Engineer: The target is a winged helix-turn-helix domain-containing protein.

Target sequence: MTDFLQDQLQAMAARLKELKPLHEEYLKLERAKAALEGLDTPAKRGPGRPRGSASSGSGNGRRRRRRQGGTRAQQALAAVRQQPGVSVRELSEKLGVKHPNYMYRVMNELEGDGAVKKEGRGYVAA

Starting binder sequence: SMSPKELEQLVLLLTFEYLFFEKGDPEAAERILDEMIKAAENPKVRQLAKNMKKDYDEFMNMPLPGKEDVNRWDKKMESSKDRIEEALQ

Predicted starting complex, target first:
Amino acid sequence: MTDFLQDQLQAMAARLKELKPLHEEYLKLERAKAALEGLDTPAKRGPGRPRGSASSGSGNGRRRRRRQGGTRAQQALAAVRQQPGVSVRELSEKLGVKHPNYMYRVMNELEGDGAVKKEGRGYVAA
Amino acid sequence: SMSPKELEQLVLLLTFEYLFFEKGDPEAAERILDEMIKAAENPKVRQLAKNMKKDYDEFMNMPLPGKEDVNRWDKKMESSKDRIEEALQ
């Protein structure tokens, strides 16, 4: 295992340690919620599950949903709010992203979510 | 249960997903794909990793990708991930 892989493993281990108690709390709350729903009214369980909220909970295990909340998306949205009209090139430089096409992907995701819109050659918050 | 080599490939794939989608470090993520190709013992997994790397490089070198290009590439990455996971078990 290379030094590069060891560094990545160590960073991941540290992040997992931070996330573990939150994950355990999530699981406990999920069980409690399901128990309450089972006790409350079985006949009322059909309607109105909010799709926006539930999509993160469905998880799928495939991490597509997480892409919408990734670090670069959050950074890019903040940068657009601070500097309306910022371009993808400017965002790449500001955020230290060496591959501009990665930022095109990030901005496409934000635009699809309705968080930004394209104005001329740059972006503004929607 | 997974062999040690299959587990190594799964760990590398999860590392790629973290680096690319959560951390947003495409250079580091690309190097993980290189490590997957180098370390793969299973020829099917190695070929899938090579295909994923090819699609990754094609997108990163694409001039001025549009919305359709990004959406198509995202589907390719997801499909490659799913196929590798399936081949590992």
């Amino acid at each position: 295992m290379t030094d590069f892989l060891q560094d990545q493993l160590q960073a991941m281990a540290a992040r997992l340690k931070e996330l573990k108690p939150l994950h355990e709390e999530y699981l406990k709350l999920e069980r409690a919620k399901a128990a309450l729903e089972g006790l409350d009214t079985p006949a009322k369980r059909g309607p109105g599950r909010p799709r926006g909220s539930a999509s993160s909970g469905s998880g799928n295990g495939r991490r597509r949903r997480r892409r919408q909340g990734g670090t670069r998306a959050q950074q890019a949205l903040a940068a657009v709010r601070q500097q309306p009209g910022v371009s993808v090139r400017e965002l790449s430089e500001k955020l230290g992203v060496k591959h501009p096409n990665y930022m095109y992907r990030v901005m496409n995701e934000l635009e699809g979510d309705g968080a930004v819109k394209k104005e001329g050659r740059g972006y503004v918050a929607a | 249960s997974m062999s040690p080599k299959e587990l190594e490939q799964l760990v590398l794939l999860l590392t790629f997903e973290y680096l690319f989608f959560e951390k947003g470090d495409p250079e580091a993520a690309e190097r993980i794909l290189d490590e997957m190709i180098k370390a793969a013992e299973n020829p099917k997994v190695r070929q899938l990793a090579k295909n994923m790397k090819k699609d990754y490089d094609e997108f990163m070198n694409m001039p001025l990708p549009g919305k359709e290009d990004v959406n198509r590439w995202d589907k390719k990455m997801e499909s490659s991930k799913d196929r590798i996971e399936e081949a590992l078990q």

Every structure and binding effect here is computed rather than measured.

Imagine a candidate that differs from the start only by F21Y, in the binder's first helix, where phenylalanine rests against target R105. How would its affinity compare?

Analyst: Its predicted affinity is higher, so F21Y carries forward. Tyrosine still lies against R105, and the binder shifts position. The hydroxyl may suit these polar surroundings, but no new contact explains the gain.

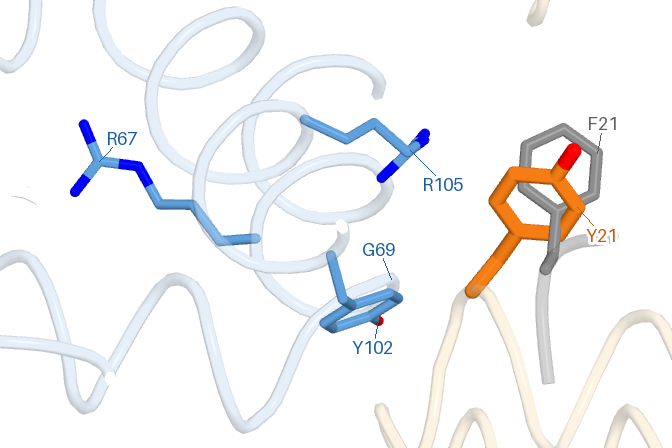
F21Y, with the old side chain gray, the new one orange and target R67, G69, Y102 and R105 blue. Only one of the repeated predictions is pictured each time, with dashes for its possible hydrogen bonds; the text follows the consensus of the predictions, so the two can differ.

Engineer: Binder E27, in helix 2, touches target K98. Does E27Y do anything to binding at all?

Analyst: Yes, it weakens predicted binding and is dropped. The pose moves, and tyrosine meets target H99 instead. Losing a negative charge beside a lysine may cost more than the ring returns.

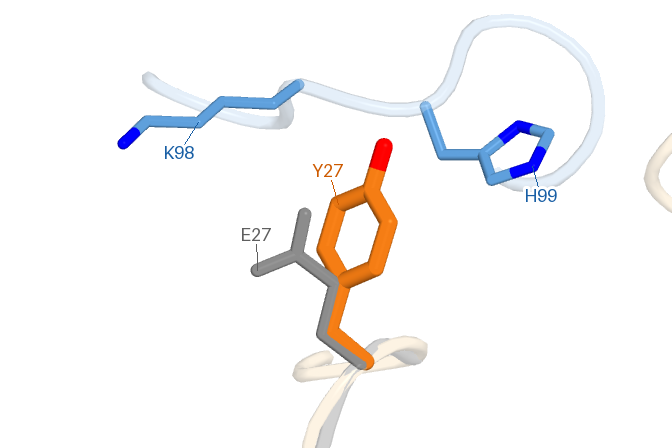
E27Y near target K98 and H99, with the old binder overlaid on the new pose.

Engineer: Binder Y18, in helix 1, leans on target L29. Would Y18D be preferred over the best design so far?

Analyst: No, neither is predicted to bind better, so tyrosine stays. The binder repositions, and aspartate finds no lasting partner. The contact with L29 seems to contribute little.

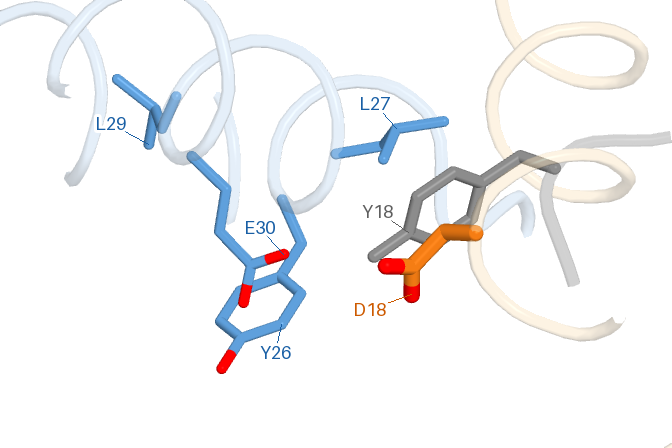
Y18D with target Y26, L27, L29 and E30.

Engineer: Binder V70, in helix 4, nestles against target Y104, R105 and N108. How would you characterise the impact of V70I on the bound state?

Analyst: The modelled bound state is stabilised, and V70I joins F21Y. Isoleucine meets the same residues, and its extra carbon probably fills the space better. The pose also shifts, bringing binder Y18 against target M12, and binder A28 and R31 against target F4.

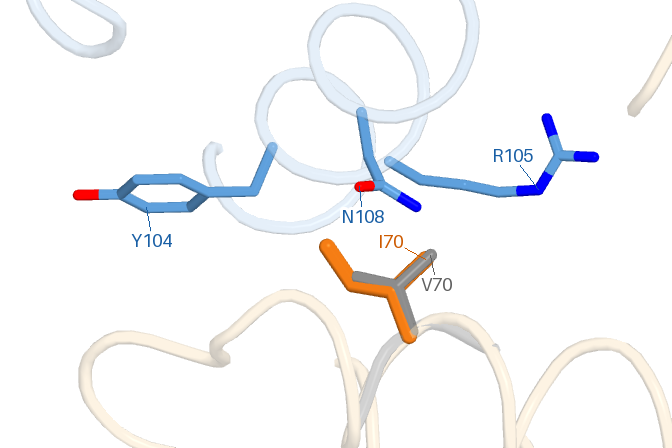
V70I beside target Y104, R105 and N108, with the old binder overlaid on the new pose.

Engineer: Binder E35, in helix 2, only grazes target M1 and L5, while D74, in helix 4, forms a salt bridge with target R105. Characterise the effect of E35W plus D74W.

Analyst: Unfavourable: predicted binding suffers, and neither is kept. W35 has no stable contact, and W74 lies against R105 without pairing charges. As the pose changes, binder Y18 and A28 leave target M12 and F4. The lost salt bridge is a plausible cause, though the mutations aren't separated.

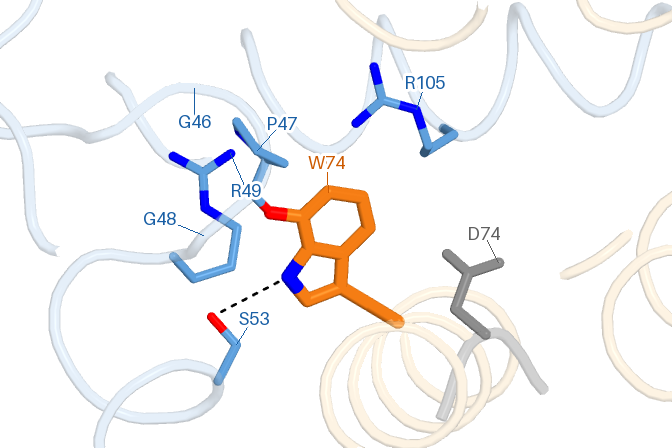
D74W with target G46, P47, G48, R49, S53 and R105.

Engineer: Binder E22, in helix 1, hydrogen-bonds to target T71 through its backbone. What's the verdict on E22I?

Analyst: Neutral. Computed binding is about unchanged, so glutamate stays. Isoleucine makes the same hydrogen bonds, including one between the two backbones. That reliance on the main chain probably explains why such a different side chain is tolerated.

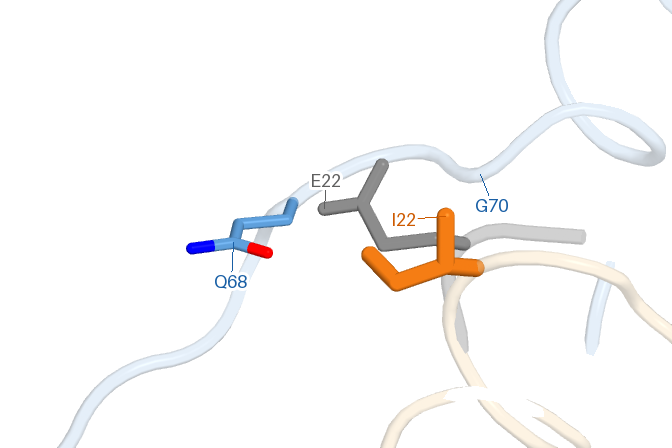
E22I near target Q68 and G70.

Engineer: Suppose the only mutation is I70E, replacing the helix 4 isoleucine that sits against target Y104, R105 and N108. How would affinity compare?

Analyst: Predicted affinity is far lower, and isoleucine stays. The binder can't be placed reliably, so its new contacts are unknown. Glutamate might look attractive near an arginine, but this spot probably needs nonpolar packing, and partly burying a charge is costly.

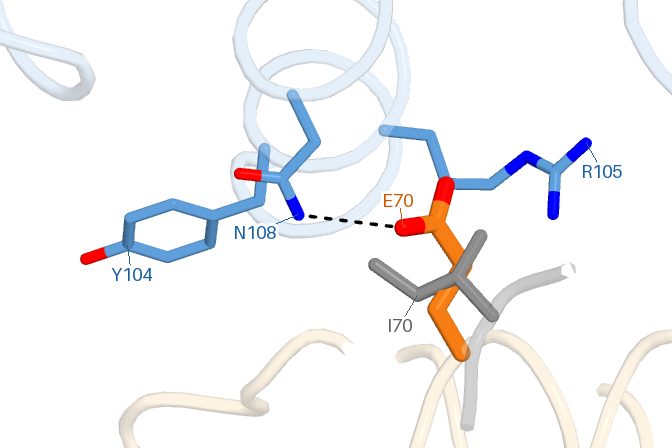
I70E with target Y104, R105 and N108.

Engineer: Binder P26, in helix 2, contacts target Y102. Binder M60, in helix 3, touches target H99 and hydrogen-bonds through its backbone to N101. Does P26V with M60Q affect binding?

Analyst: Yes, it greatly weakens predicted binding, so both are dropped. V26 touches H99 and Y102, while Q60 keeps the backbone bond but loses H99. Binder G24 also loses its hydrogen bond to target R72, and Y18 leaves target M12. Proline's rigidity, methionine's nonpolar reach or both may help seat this region.

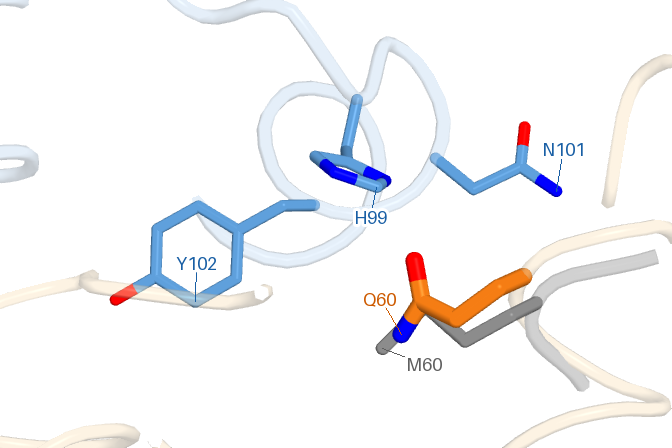
M60Q beside target H99, N101 and Y102.

Engineer: In the binder's first helix, E8 has no lasting target contact and Y18 lies against target M12. Would a candidate with E8A and Y18L be preferred?

Analyst: No, expected binding is similar, and neither is adopted. Neither new residue holds a contact, and the shifted binder's A28 and R31 leave target F4. As with Y18D, the ring at position 18 appears dispensable.

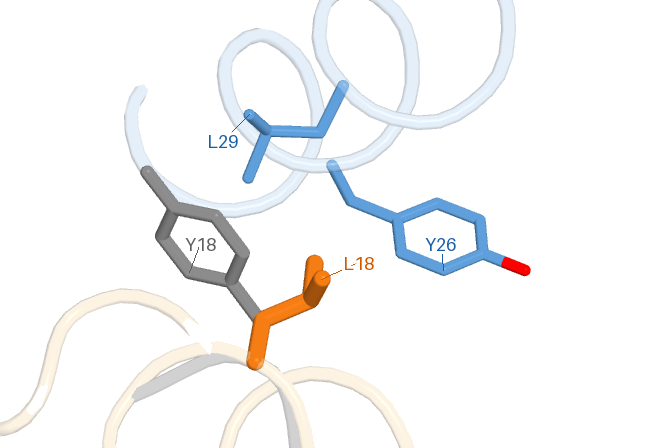
Y18L near target Y26 and L29, with the old binder overlaid on the new pose.

Engineer: Binder L19, in helix 1, touches target Q8, and W73, in helix 4, rests on target R105. What do L19N and W73Q together do to the bound state?

Analyst: They are predicted to destabilise it and are left out. N19 hydrogen-bonds to Q8, while Q73 has no stable partner. Binder Y18 and I32 gain contacts with target R15 and Q8, respectively. These gains apparently don't make up for removing two large hydrophobic side chains, though either mutation could be responsible.

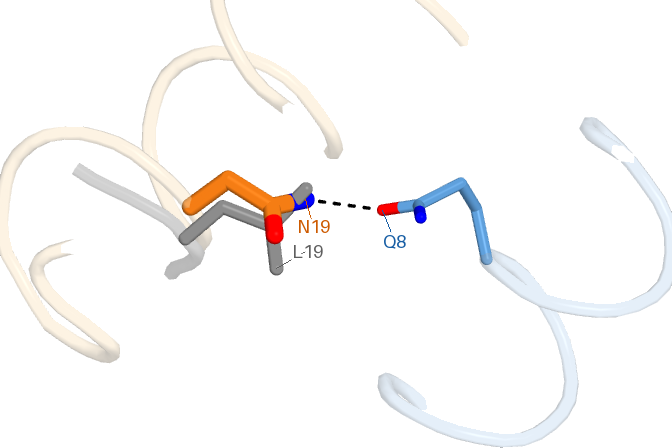
L19N beside target Q8.

Engineer: Binder R31, in helix 2, lies against target F4. How would you describe the effect of R31K?

Analyst: Neutral: predicted binding is essentially unaltered, and arginine stays. Lysine keeps the charge but not the contact, and binder Y18 loses target M12. Both contacts therefore look peripheral.

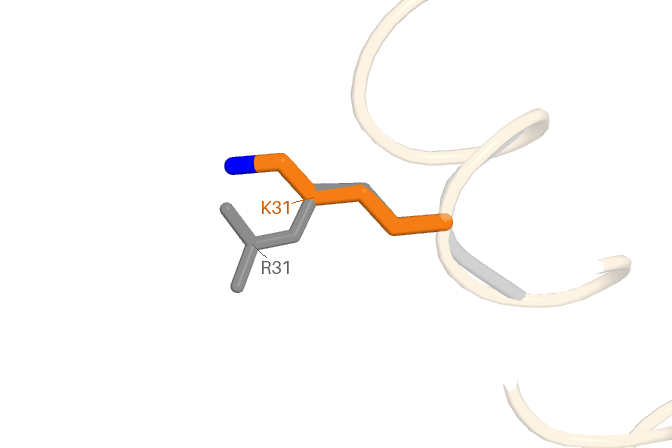
R31K, with the old binder overlaid on the new pose and no target residue close enough to draw.

Engineer: Binder T15, in helix 1, touches target M12, and D74, in helix 4, pairs with target R105. What's the verdict on T15L with D74W?

Analyst: Unfavourable, with weaker predicted binding, so neither is kept. L15 still meets M12, but W74 trades the salt bridge for packing, and binder Y21 loses R105 as the pose moves. Both candidates containing D74W fare worse, which suggests the charge pair matters, although neither isolates it.

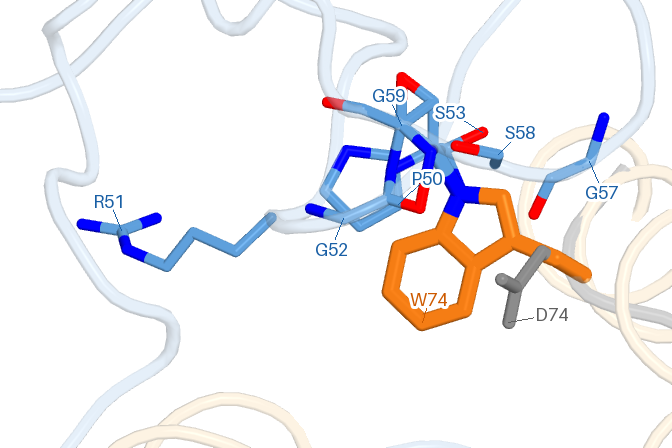
D74W with target P50 to S53 and G57 to G59, the old binder overlaid on the new pose.

Engineer: Picture the best design so far with just A28W, in helix 2, where alanine touches target F4. How would its affinity compare?

Analyst: Predicted affinity is comparable, so alanine stays. Tryptophan reaches target L22 in a shifted pose, while binder Y18 and R31 lose target M12 and F4. The added bulk seems to exchange one set of modest contacts for another.

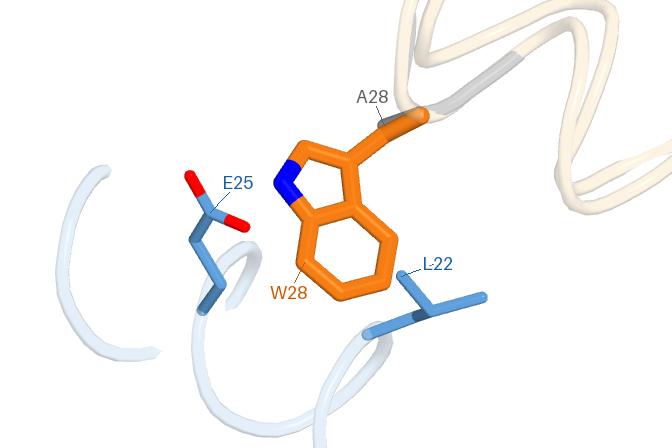
A28W near target L22 and E25, with the old binder overlaid on the new pose.

Engineer: Binder M62, in a loop, makes a backbone hydrogen bond to target N101. Does M62T do anything to binding?

Analyst: Not really, it's predicted to be neutral and isn't kept. Threonine preserves the bond, presumably because it needs only the main chain. The pose adjusts, with binder V11 reaching target L16, and Y18 and A28 leaving target M12 and F4.

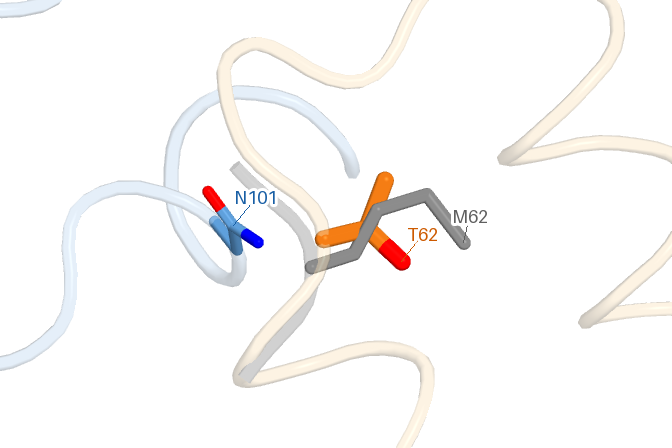
M62T beside target N101, with the old binder overlaid on the new pose.

Engineer: In the same loop, binder L64 leans on target Y104. Would L64T be preferred for engaging the target?

Analyst: No, the predictions favour neither, and leucine stays. Threonine still touches Y104, though the binder moves and its A28 loses target F4. This contact apparently doesn't require a large hydrophobic side chain.

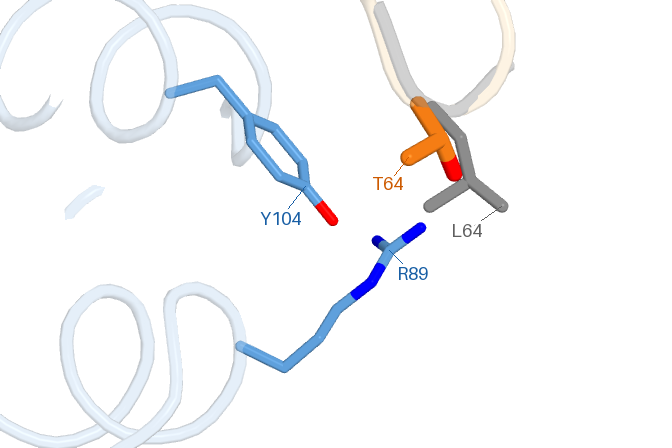
L64T near target R89 and Y104, with the old binder overlaid on the new pose.

Engineer: Binder G24, in the loop between the first two helices, hydrogen-bonds through its backbone to target R72. How does G24D affect the bound state?

Analyst: The modelled bound state is strongly destabilised, so glycine stays. No trustworthy pose emerges to show why. Glycine allows tight turns and close approaches, so aspartate may distort the loop or crowd the target, despite the nearby positive charge.

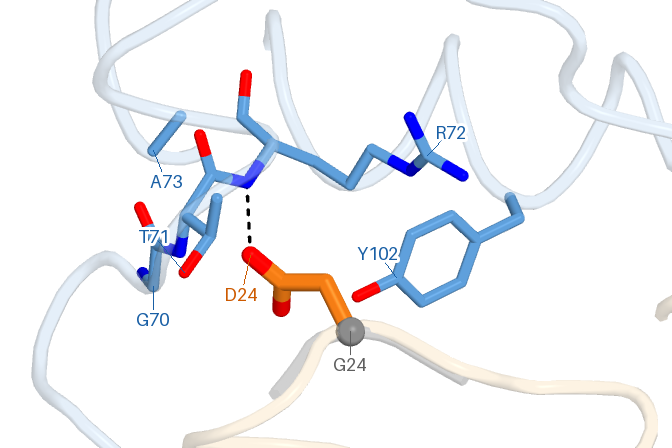
G24D with target G70, T71, R72, A73 and Y102.

Engineer: Binder E78 and K81, both in helix 4, have no persistent target contacts. Characterise the effect of E78D with K81M.

Analyst: Favourable: predicted binding improves, and both carry forward. In the new pose, D78 and M81 touch target R62, and D78 forms a salt bridge with target R66. Binder E17 also gains salt bridges to both arginines. Removing lysine's charge may ease their approach, and the shorter acid may fit better, but the credit belongs to the pair.

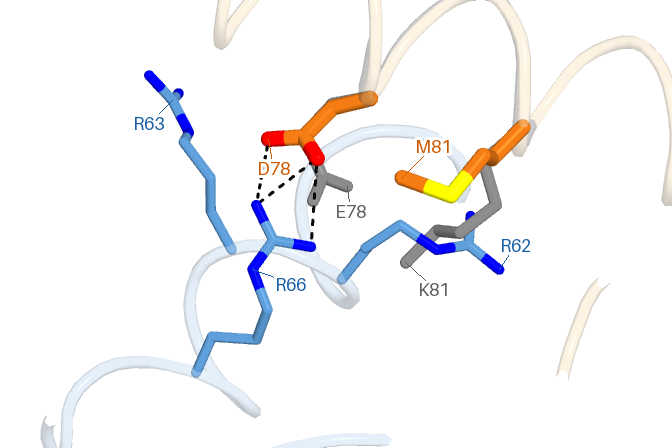
E78D and K81M near target R62, R63 and R66, with the old binder overlaid on the new pose.

Engineer: Binder E8, in helix 1, now just brushes target L9, and E27, in helix 2, skims target K98 and H99. What's the verdict on E8R with E27K?

Analyst: Unfavourable, with weaker computed binding, so both are dropped. Neither new residue holds a contact, although the shifted pose brings binder F59 against target R105. Two charge reversals probably suit this basic surface poorly. That agrees with E27Y, but E8R may contribute too.

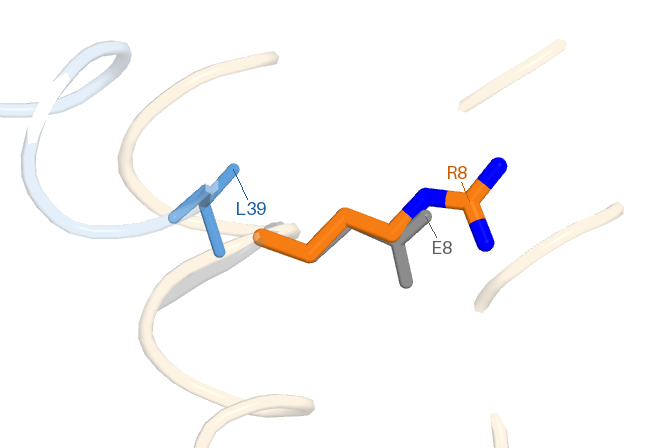
E8R near target L39, with the old binder overlaid on the new pose.

Engineer: Which design comes out best overall?

Analyst: The one carrying F21Y, V70I, E78D and K81M. It is predicted to bind far better than the start, with a confidently modelled interface.

Its sequence is: SMSPKELEQLVLLLTFEYLFYEKGDPEAAERILDEMIKAAENPKVRQLAKNMKKDYDEFMNMPLPGKEDINRWDKKMDSSMDRIEEALQ

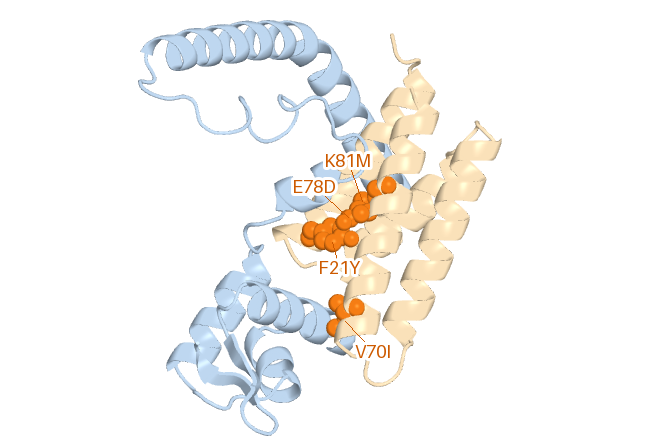
The final complex, with the target pale blue, the binder pale orange and the side chains from F21Y, V70I, E78D and K81M as orange spheres.

Engineer: What does this target want from a binder?

Analyst: The predictions favour close packing around target Y102, Y104, R105 and N108. On the binder, that means isoleucine at 70 and tyrosine at 21, alongside the ring of F20. They also favour glycine at 24, and keeping P26 with M60 and L19 with W73, though those are only judged in pairs.

Acidic side chains appear to suit the target's arginines. Binder D74 pairs with target R105, while binder E17, D78, D82 and E85 engage the patch formed by target R62 and R66, with uncharged M81 beside them.

Binder positions 22 and 62 bond through their backbones and tolerate the replacements tried, while changes at 18, 28, 31 and 64 bring no expected gain. The predictions argue most strongly against an acid at 70 or 24 and against P26V with M60Q. They also disfavour candidates that swap D74 for tryptophan or give up the negative charge at 27.